The starting design is a 78-residue minibinder set against a BACON domain-containing protein from Bacteroidota. All structures here are predictions, and every gain or loss in binding is calculated from them, with nothing measured.

Target: MWKYFMIILTAMCCVCCKEKNTLPLKISTRQIEVAKAGGEYNVTITGDKWWLLPYVMIDRKYIDEVKVSYEGEGNKKLPVKIEGEWFTLLQKDNETLYIKIAGNDTGKDRTLLILLQSYNYFPDVLVIQKGK

Starting design: SKLEKLIKKAEKFIEETESPSKKKIGRIFIEIIKENPDISVGNLSVEMYKAMKEEGVPKDEEAGETVKAFVREYHLIQ

Computed backbone of the complex, before any changes:
């Protein structure tokens, strides 16, 4: 199954790949390294419409015990904000993903994988936070 | 219709897979698109994950890839 979806995406992109970047979105960074103290970050995302998925991965495990805020009406609502124990994710506008990371008092490095969608494209942004 | 063909394809997938999780995800997909045949791909993803949480489907890599596969198929017929 995964191989067929990769082949389909590759075939669709190969017509456009001769001289151009074929990714549906341009994402300013796909990895953020965060100090123990935490921080706030903006990732610029352009090229097409995108939205958050209503879950994340923490330390490579899917987590859906998060608070998700939606915008839209009826069956057109999409996630715009996700709040976890130590992070806040917000689609500030059509081109900006805002990320707030709290201080890490666990003593161990931790990761947050932010999951995005633009139609049939599912990119991600990896946050790596030091524990020391 | 394209939607009816997709539903039949999903029903065949459910019948053929040995994974209880994949069967549940497939049934969730069919119910959502039958109930809302004009659902957007974004809202389809949201509703599938809500239903998976309610039905206790484990959210491992296999489940995530299965959801993506159904959403991609739905997108192709839009």
């Amino acid at each position: 199954m995964w191989k067929y979806f990769m082949i389909i995406l590759t075939a669709m992109c190969c017509v456009c790949c001769k001289e151009k970047n074929t990714l549906p979105l341009k994402i300013s960074t796909r990895q953020i390294e965060v100090a123990k103290a935490g921080g706030e970050y903006n990732v610029t995302i352009t090229g097409d419409k995108w939205w958050l998925l209503p879950y994340v991965m923490i330390d490579r495990k899917y987590i859906d015990e998060v608070k998700v805020s939606y915008e839209g009406e009826g069956n057109k609502k999409l996630p715009v904000k996700i709040e976890g124990e130590w992070f806040t994710l917000l689609q500030k506008d059509n081109e900006t993903l805002y990320i707030k990371i709290a201080g890490n008092d666990t003593g161990k490095d931790r990761t947050l994988l932010i999951l995005l969608q633009s139609y049939n494209y599912f990119p991600d942004v990896l946050v790596i936070q030091k524990g020391k | 219709s394209k939607l009816e063909k997709l539903i039949k394809k999903a029903e065949k997938f459910i019948e053929e897979t040995e994974s209880p999780s994949k069967k549940k995800i497939g049934r969730i997909f069919i119910e959502i698109i039958k109930e809302n045949p004009d659902i957007s791909v974004g809202n389809l993803s949201v509703e599938m994950y809500k239903a998976m949480k309610e039905e206790g489907v484990p959210k491992d890599e296999e489940a995530g890839e299965t959801v993506k596969a159904f959403v991609r198929e739905y997108h192709l017929i839009q």

The binder rests on the target's loops and strands through helix 3, helix 4 and the loop between them. Helix 3 runs past target Trp51, Tyr55, Tyr70 and Gln117, the loop meets target Tyr62 and Asp64, and helix 4 lies along target Tyr119, Asn120 and Phe122. Each variant makes a substitution in the binder and is compared with the parent sequence, meaning the best design so far.

Binder Ser45, in helix 3, hydrogen-bonds to target Gln117. What does S45T do?

Result: A large predicted gain, and S45T enters the parent sequence. Thr45 keeps the hydrogen bond and also presses against Gln117. The binder resettles, its Lys50 reaching target Tyr70 while its Asn43 loses some contact with target Asn75. Threonine's extra methyl probably fills space without sacrificing the hydroxyl.

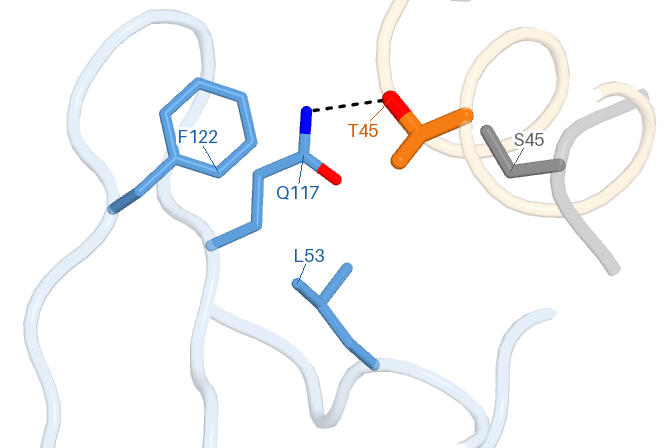
S45T beside target Leu53, Gln117 and Phe122, with the old side chain gray, the new one orange and target residues blue. Only one of the repeated predictions is pictured each time, with dashes for its possible hydrogen bonds; some don't hold up in repeat predictions, and the text doesn't count them.

Binder Glu65, in helix 4, has no consistent contact with the target. Does E65S matter?

Result: Predicted binding is about level, so Glu65 stays. Serine finds no partner either, suggesting that this charge contributes little.

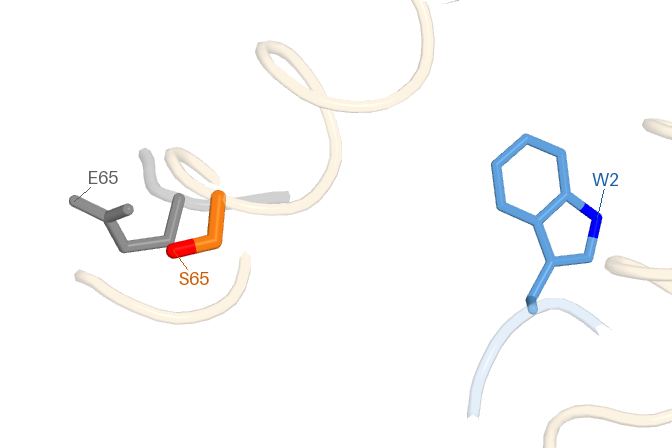
E65S with target Trp2.

Binder Gly64, in helix 4, only grazes target Tyr62. How does G64V fare?

Result: The variant brings a large predicted gain and becomes the parent sequence. Val64 nestles against target Tyr55 and Tyr62, and binder Lys59 also reaches Tyr55. Binder Asn43 loses its hydrogen bond to the target's Asn75 backbone, and binder Lys53 leaves target Asp64. A nonpolar side chain covering aromatic surface that glycine left open likely outweighs those costs.

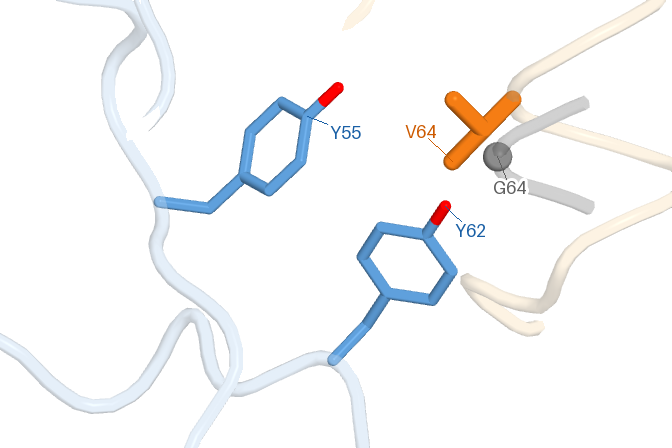
G64V with target Tyr55 and Tyr62.

Binder Lys68, in helix 4, lies against target Phe122. What follows from K68R?

Result: A predicted loss, and lysine is kept. Arg68 still meets Phe122, but binder Val64 loses target Tyr55, while binder Lys53 regains target Asp64. The charge is the same, so arginine's bulkier tip may disturb the nearby fit.

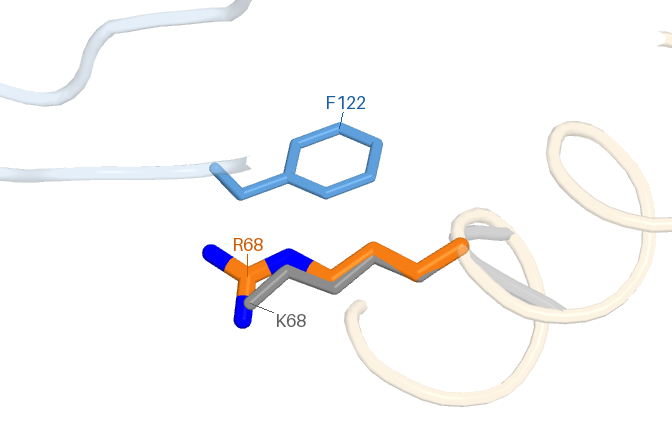
K68R with target Phe122, the parent overlaid on the variant's pose.

Binder His75, in helix 4, rests on target Tyr119 and Asn120. What about H75Y?

Result: No appreciable change is predicted, and His75 remains. Tyrosine touches the same residues, so either ring seems adequate.

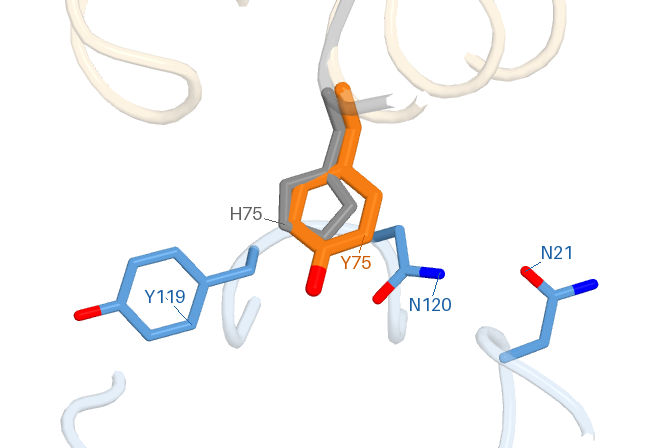
H75Y with target Asn21, Tyr119 and Asn120.

Binder Lys68 still leans on target Phe122. What is the effect of K68D?

Result: The predicted loss is large, and the variant is dropped. It cannot be placed reliably on the target, so its contacts are unknown. Aspartate is short and negative, and presumably cannot cover the ring as lysine's long, slim chain does.

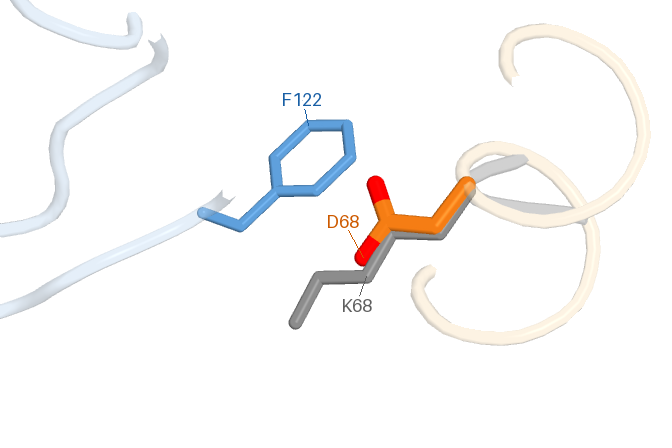
K68D with target Phe122, the variant overlaid on the parent's pose.

Binder Tyr49, in helix 3, touches target Tyr55 and hydrogen-bonds to it. Where does Y49W lead?

Result: To about the same predicted binding, leaving the parent sequence unchanged. Trp49 still touches Tyr55 but hydrogen-bonds to target Asp64, which binder Lys53 also contacts. Meanwhile binder Lys59 loses target Tyr55 and Tyr62, and binder Val64 loses Tyr55. The larger ring appears to win contacts at its neighbors' expense.

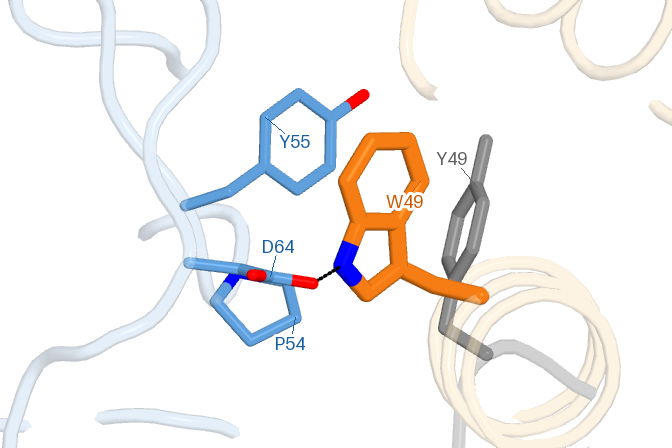
Y49W with target Pro54, Tyr55 and Asp64.

Binder Asp60, in the loop before helix 4, just brushes target Tyr62. What does D60Y bring?

Result: A large predicted loss, so Asp60 stays. Tyr60 lies against Tyr62 and hydrogen-bonds to target Asp64, and the binder moves, making fresh contacts through its Tyr49, Lys53 and Glu61. However, binder Lys59 no longer nestles against target Tyr55, Tyr62 and Asp64. The new ring probably displaces a more valuable neighbor.

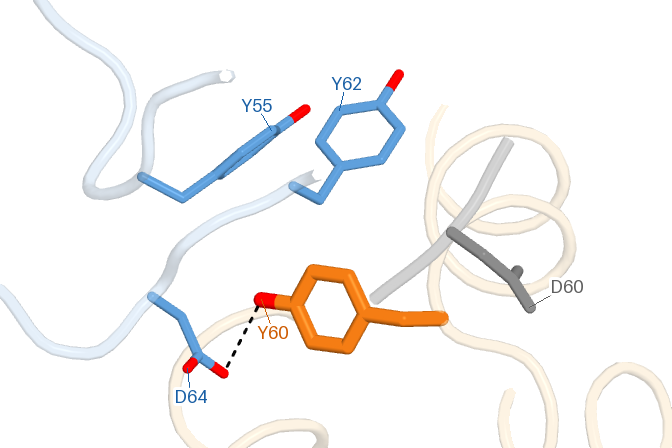
D60Y with target Tyr55, Tyr62 and Asp64, the parent overlaid on the variant's pose.

Binder Tyr49 retains its contact and hydrogen bond with target Tyr55. How does Y49H compare?

Result: This is a predicted gain, and Y49H joins the parent sequence. His49 preserves both interactions, and binder Lys53 returns to target Asp64. That return also occurs in variants predicted to lose, so it is not a sufficient explanation. A compact polar ring may simply fit this crowded spot more easily than tyrosine or tryptophan.

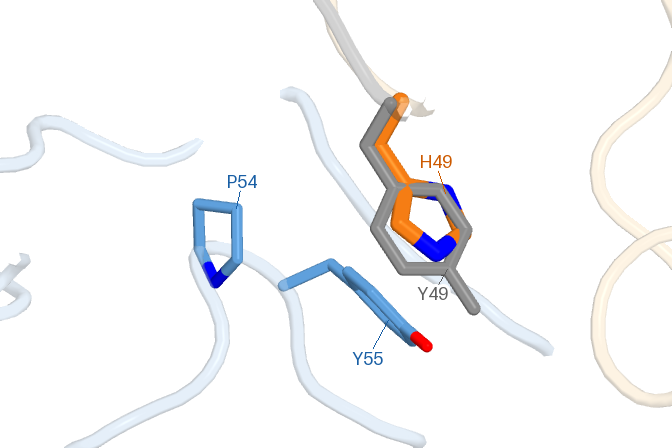
Y49H with target Pro54 and Tyr55.

Binder His75 still sits against target Tyr119 and Asn120. What does H75Y do in the current parent sequence?

Result: Again the prediction hardly moves, and histidine is retained. The binder shifts and Tyr75 additionally reaches target Lys20, a contact that seems to be worth little.

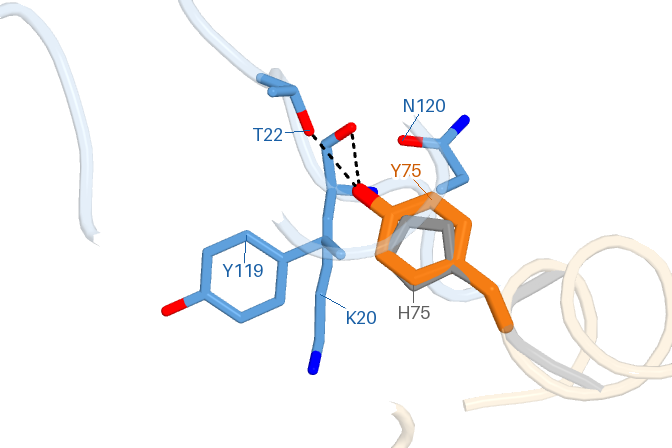
H75Y with target Lys20, Thr22, Tyr119 and Asn120, the parent overlaid on the variant's pose.

Binder Asp38, in the loop before helix 3, has no regular partner on the target. What happens with D38G?

Result: Neither a gain nor a loss is predicted, and Asp38 stays. Glycine also makes no lasting contact, as fits a position outside the interface.

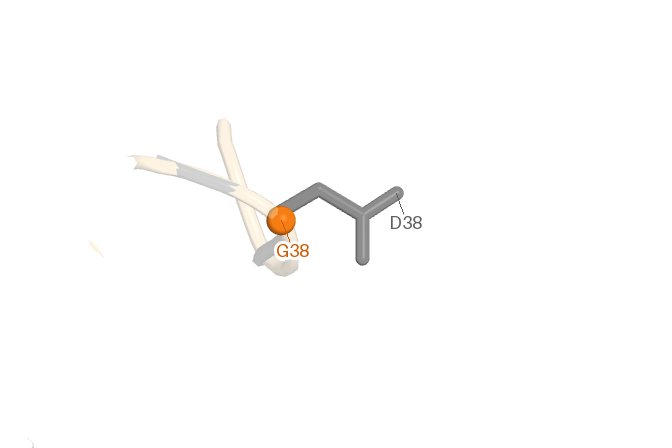
D38G, with no target residue near enough to draw.

Binder Val46, in helix 3, sits against target Tyr70 and Pro79. What comes of V46A?

Result: The variant is a predicted tie and is not adopted. Ala46 keeps Pro79 but loses Tyr70, and binder His49 loses its hydrogen bond to target Tyr55. In exchange, binder Ile39 touches target Asn75, and binder Ser40 hydrogen-bonds to that residue's backbone. These changes plausibly cancel.

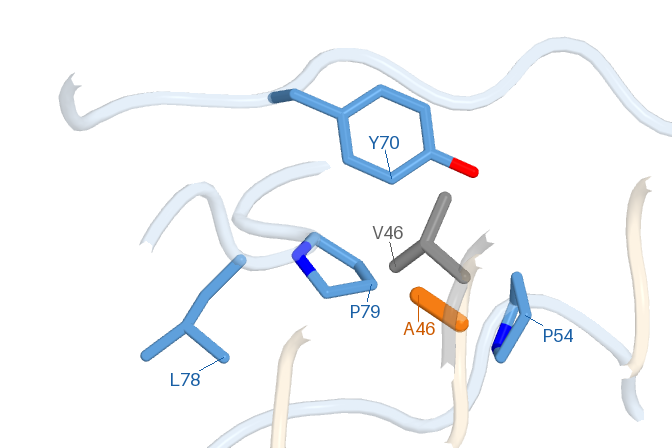
V46A with target Pro54, Tyr70, Leu78 and Pro79.

Binder Val41, in helix 3, leans on target Tyr119. What does V41S change?

Result: Little in predicted binding, so valine remains. Ser41 still meets Tyr119, and its backbone hydrogen-bonds to target Gln117. The binder repositions, and its Lys53 lets go of target Asp64, perhaps offsetting the new bond.

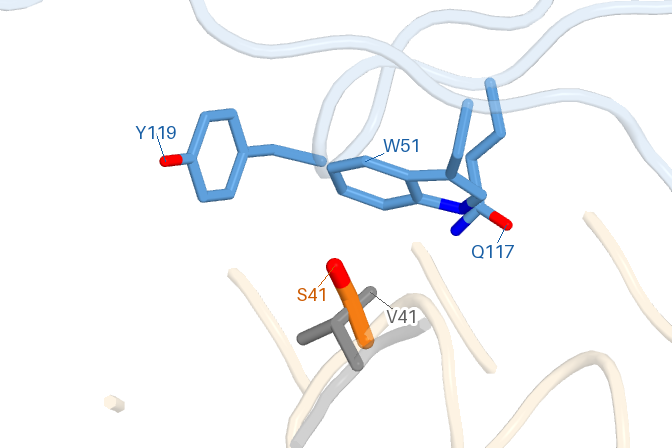
V41S with target Trp51, Gln117 and Tyr119.

Binder Glu61, in helix 4, skims target Tyr62. How does E61H turn out?

Result: It is predicted to match the parent sequence, which stands. His61 is just as marginal against Tyr62, so its ring seems to go unused. Binder Lys53 loses its hydrogen bond to the target's Asp64 backbone at no evident cost.

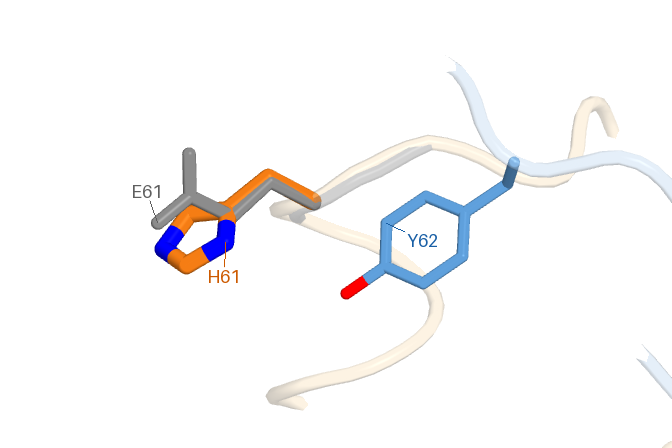
E61H with target Tyr62, the parent overlaid on the variant's pose.

Binder Ile39, in the loop before helix 3, makes no sustained contact with the target. What about I39L?

Result: Predicted binding holds steady, and Ile39 is kept. Leucine grazes target Asn75, probably too lightly to matter.

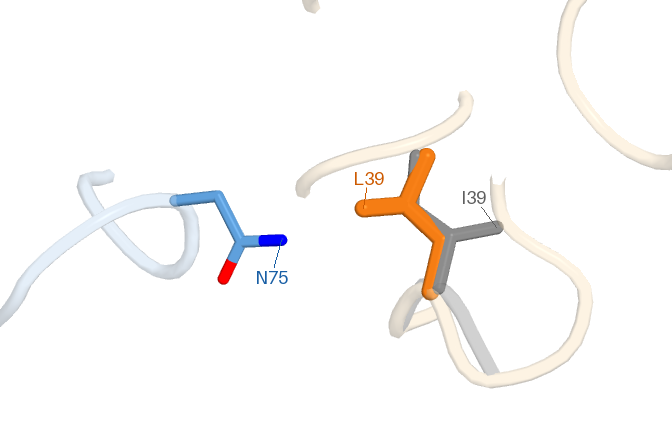
I39L with target Asn75, the parent overlaid on the variant's pose.

Binder Glu61 remains at the fringe of target Tyr62. What is the effect of E61Q?

Result: Essentially none is predicted, and glutamate stays. The binder moves, but Gln61 still only brushes Tyr62. As with histidine, removing the negative charge here appears unimportant.

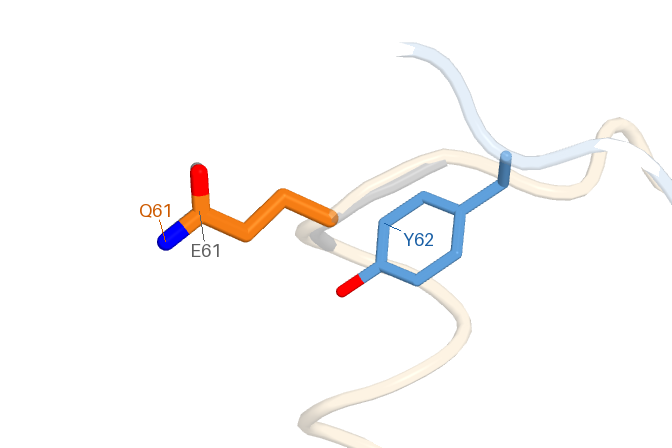
E61Q with target Tyr62, the parent overlaid on the variant's pose.

Binder Asp38 still lacks a consistent target contact. How does D38S fare?

Result: The prediction is much the same, so the parent sequence carries on. Serine, like aspartate and glycine, seems too far from the target to contribute.

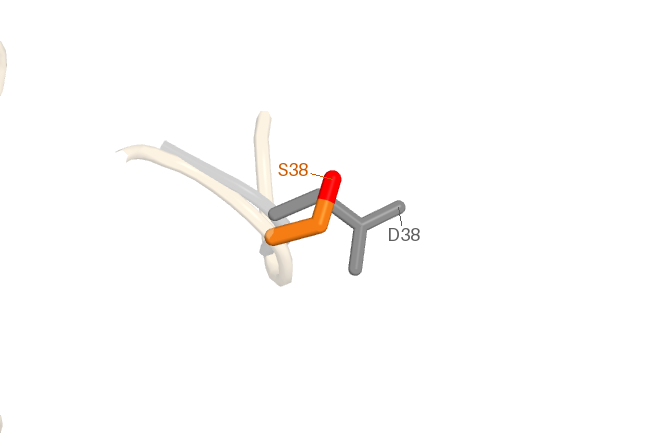
D38S, with no target residue within drawing range.

Binder Lys59, in the loop before helix 4, lies against target Tyr55, Tyr62 and Asp64, forming a salt bridge with the aspartate. What does K59E do?

Result: A large loss is predicted, and the substitution is discarded. Glu59 keeps only Tyr55 and brings its negative charge close to Asp64. As the binder shifts, its His49 touches target Pro54 but loses the hydrogen bond to Tyr55, and its Lys53 leaves Asp64. Turning attraction into repulsion is the likely cause.

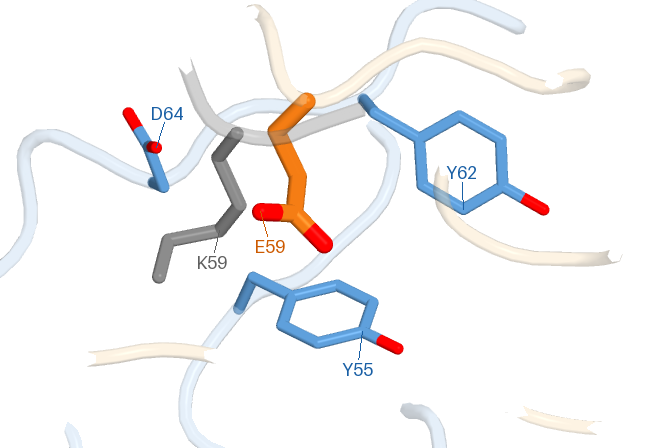
K59E with target Tyr55, Tyr62 and Asp64.

Binder Ile39 has no stable partner on the target. Does I39V make a difference?

Result: No real difference is predicted, and isoleucine stays. Valine makes no lasting contact either, so the shape of this nonpolar side chain seems to matter little.

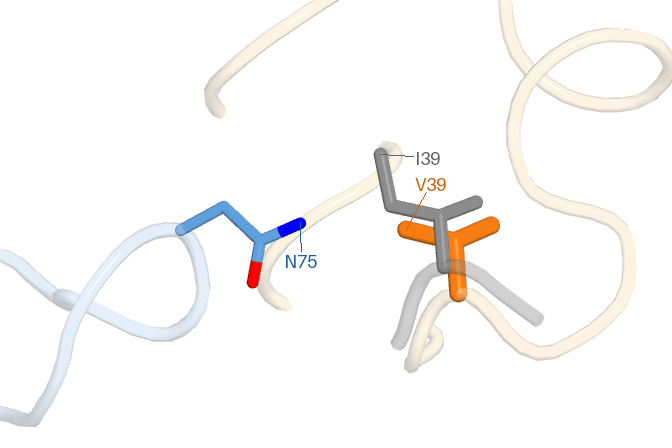
I39V with target Asn75.

The best design overall carries S45T+Y49H+G64V. It shows a large predicted gain over the start, and its interface is modelled with confidence.

Final design: SKLEKLIKKAEKFIEETESPSKKKIGRIFIEIIKENPDISVGNLTVEMHKAMKEEGVPKDEEAVETVKAFVREYHLIQ

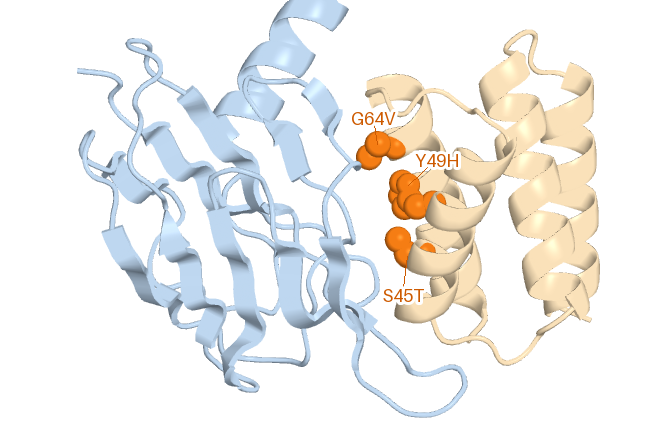
The final complex, with the target pale blue, the binder pale orange and the side chains that differ from the start as orange spheres.

The predictions favor compact side chains that fill gaps while preserving polar contacts. On the binder, that means threonine at 45 to both hydrogen-bond to and cover target Gln117, valine at 64 against target Tyr55 and Tyr62, and a small polar ring, histidine, at 49 beside Tyr55. They also favor lysine at 59, whose chain lies along those tyrosines while its charge pairs with target Asp64, and lysine at 68 over target Phe122.

Binder Asn43 and Arg72 add hydrogen bonds to the target backbone at Lys77 and Asn120, though neither is varied here. Binder positions 41, 46 and 75 touch the target but tolerate the substitutions tried, and changes at 38, 39, 61 and 65 leave predicted binding about level. The predictions argue against negative charge at binder positions 59 and 68, arginine at 68, and a bulky ring at 60, where new contacts come at the expense of those made by binder Lys59.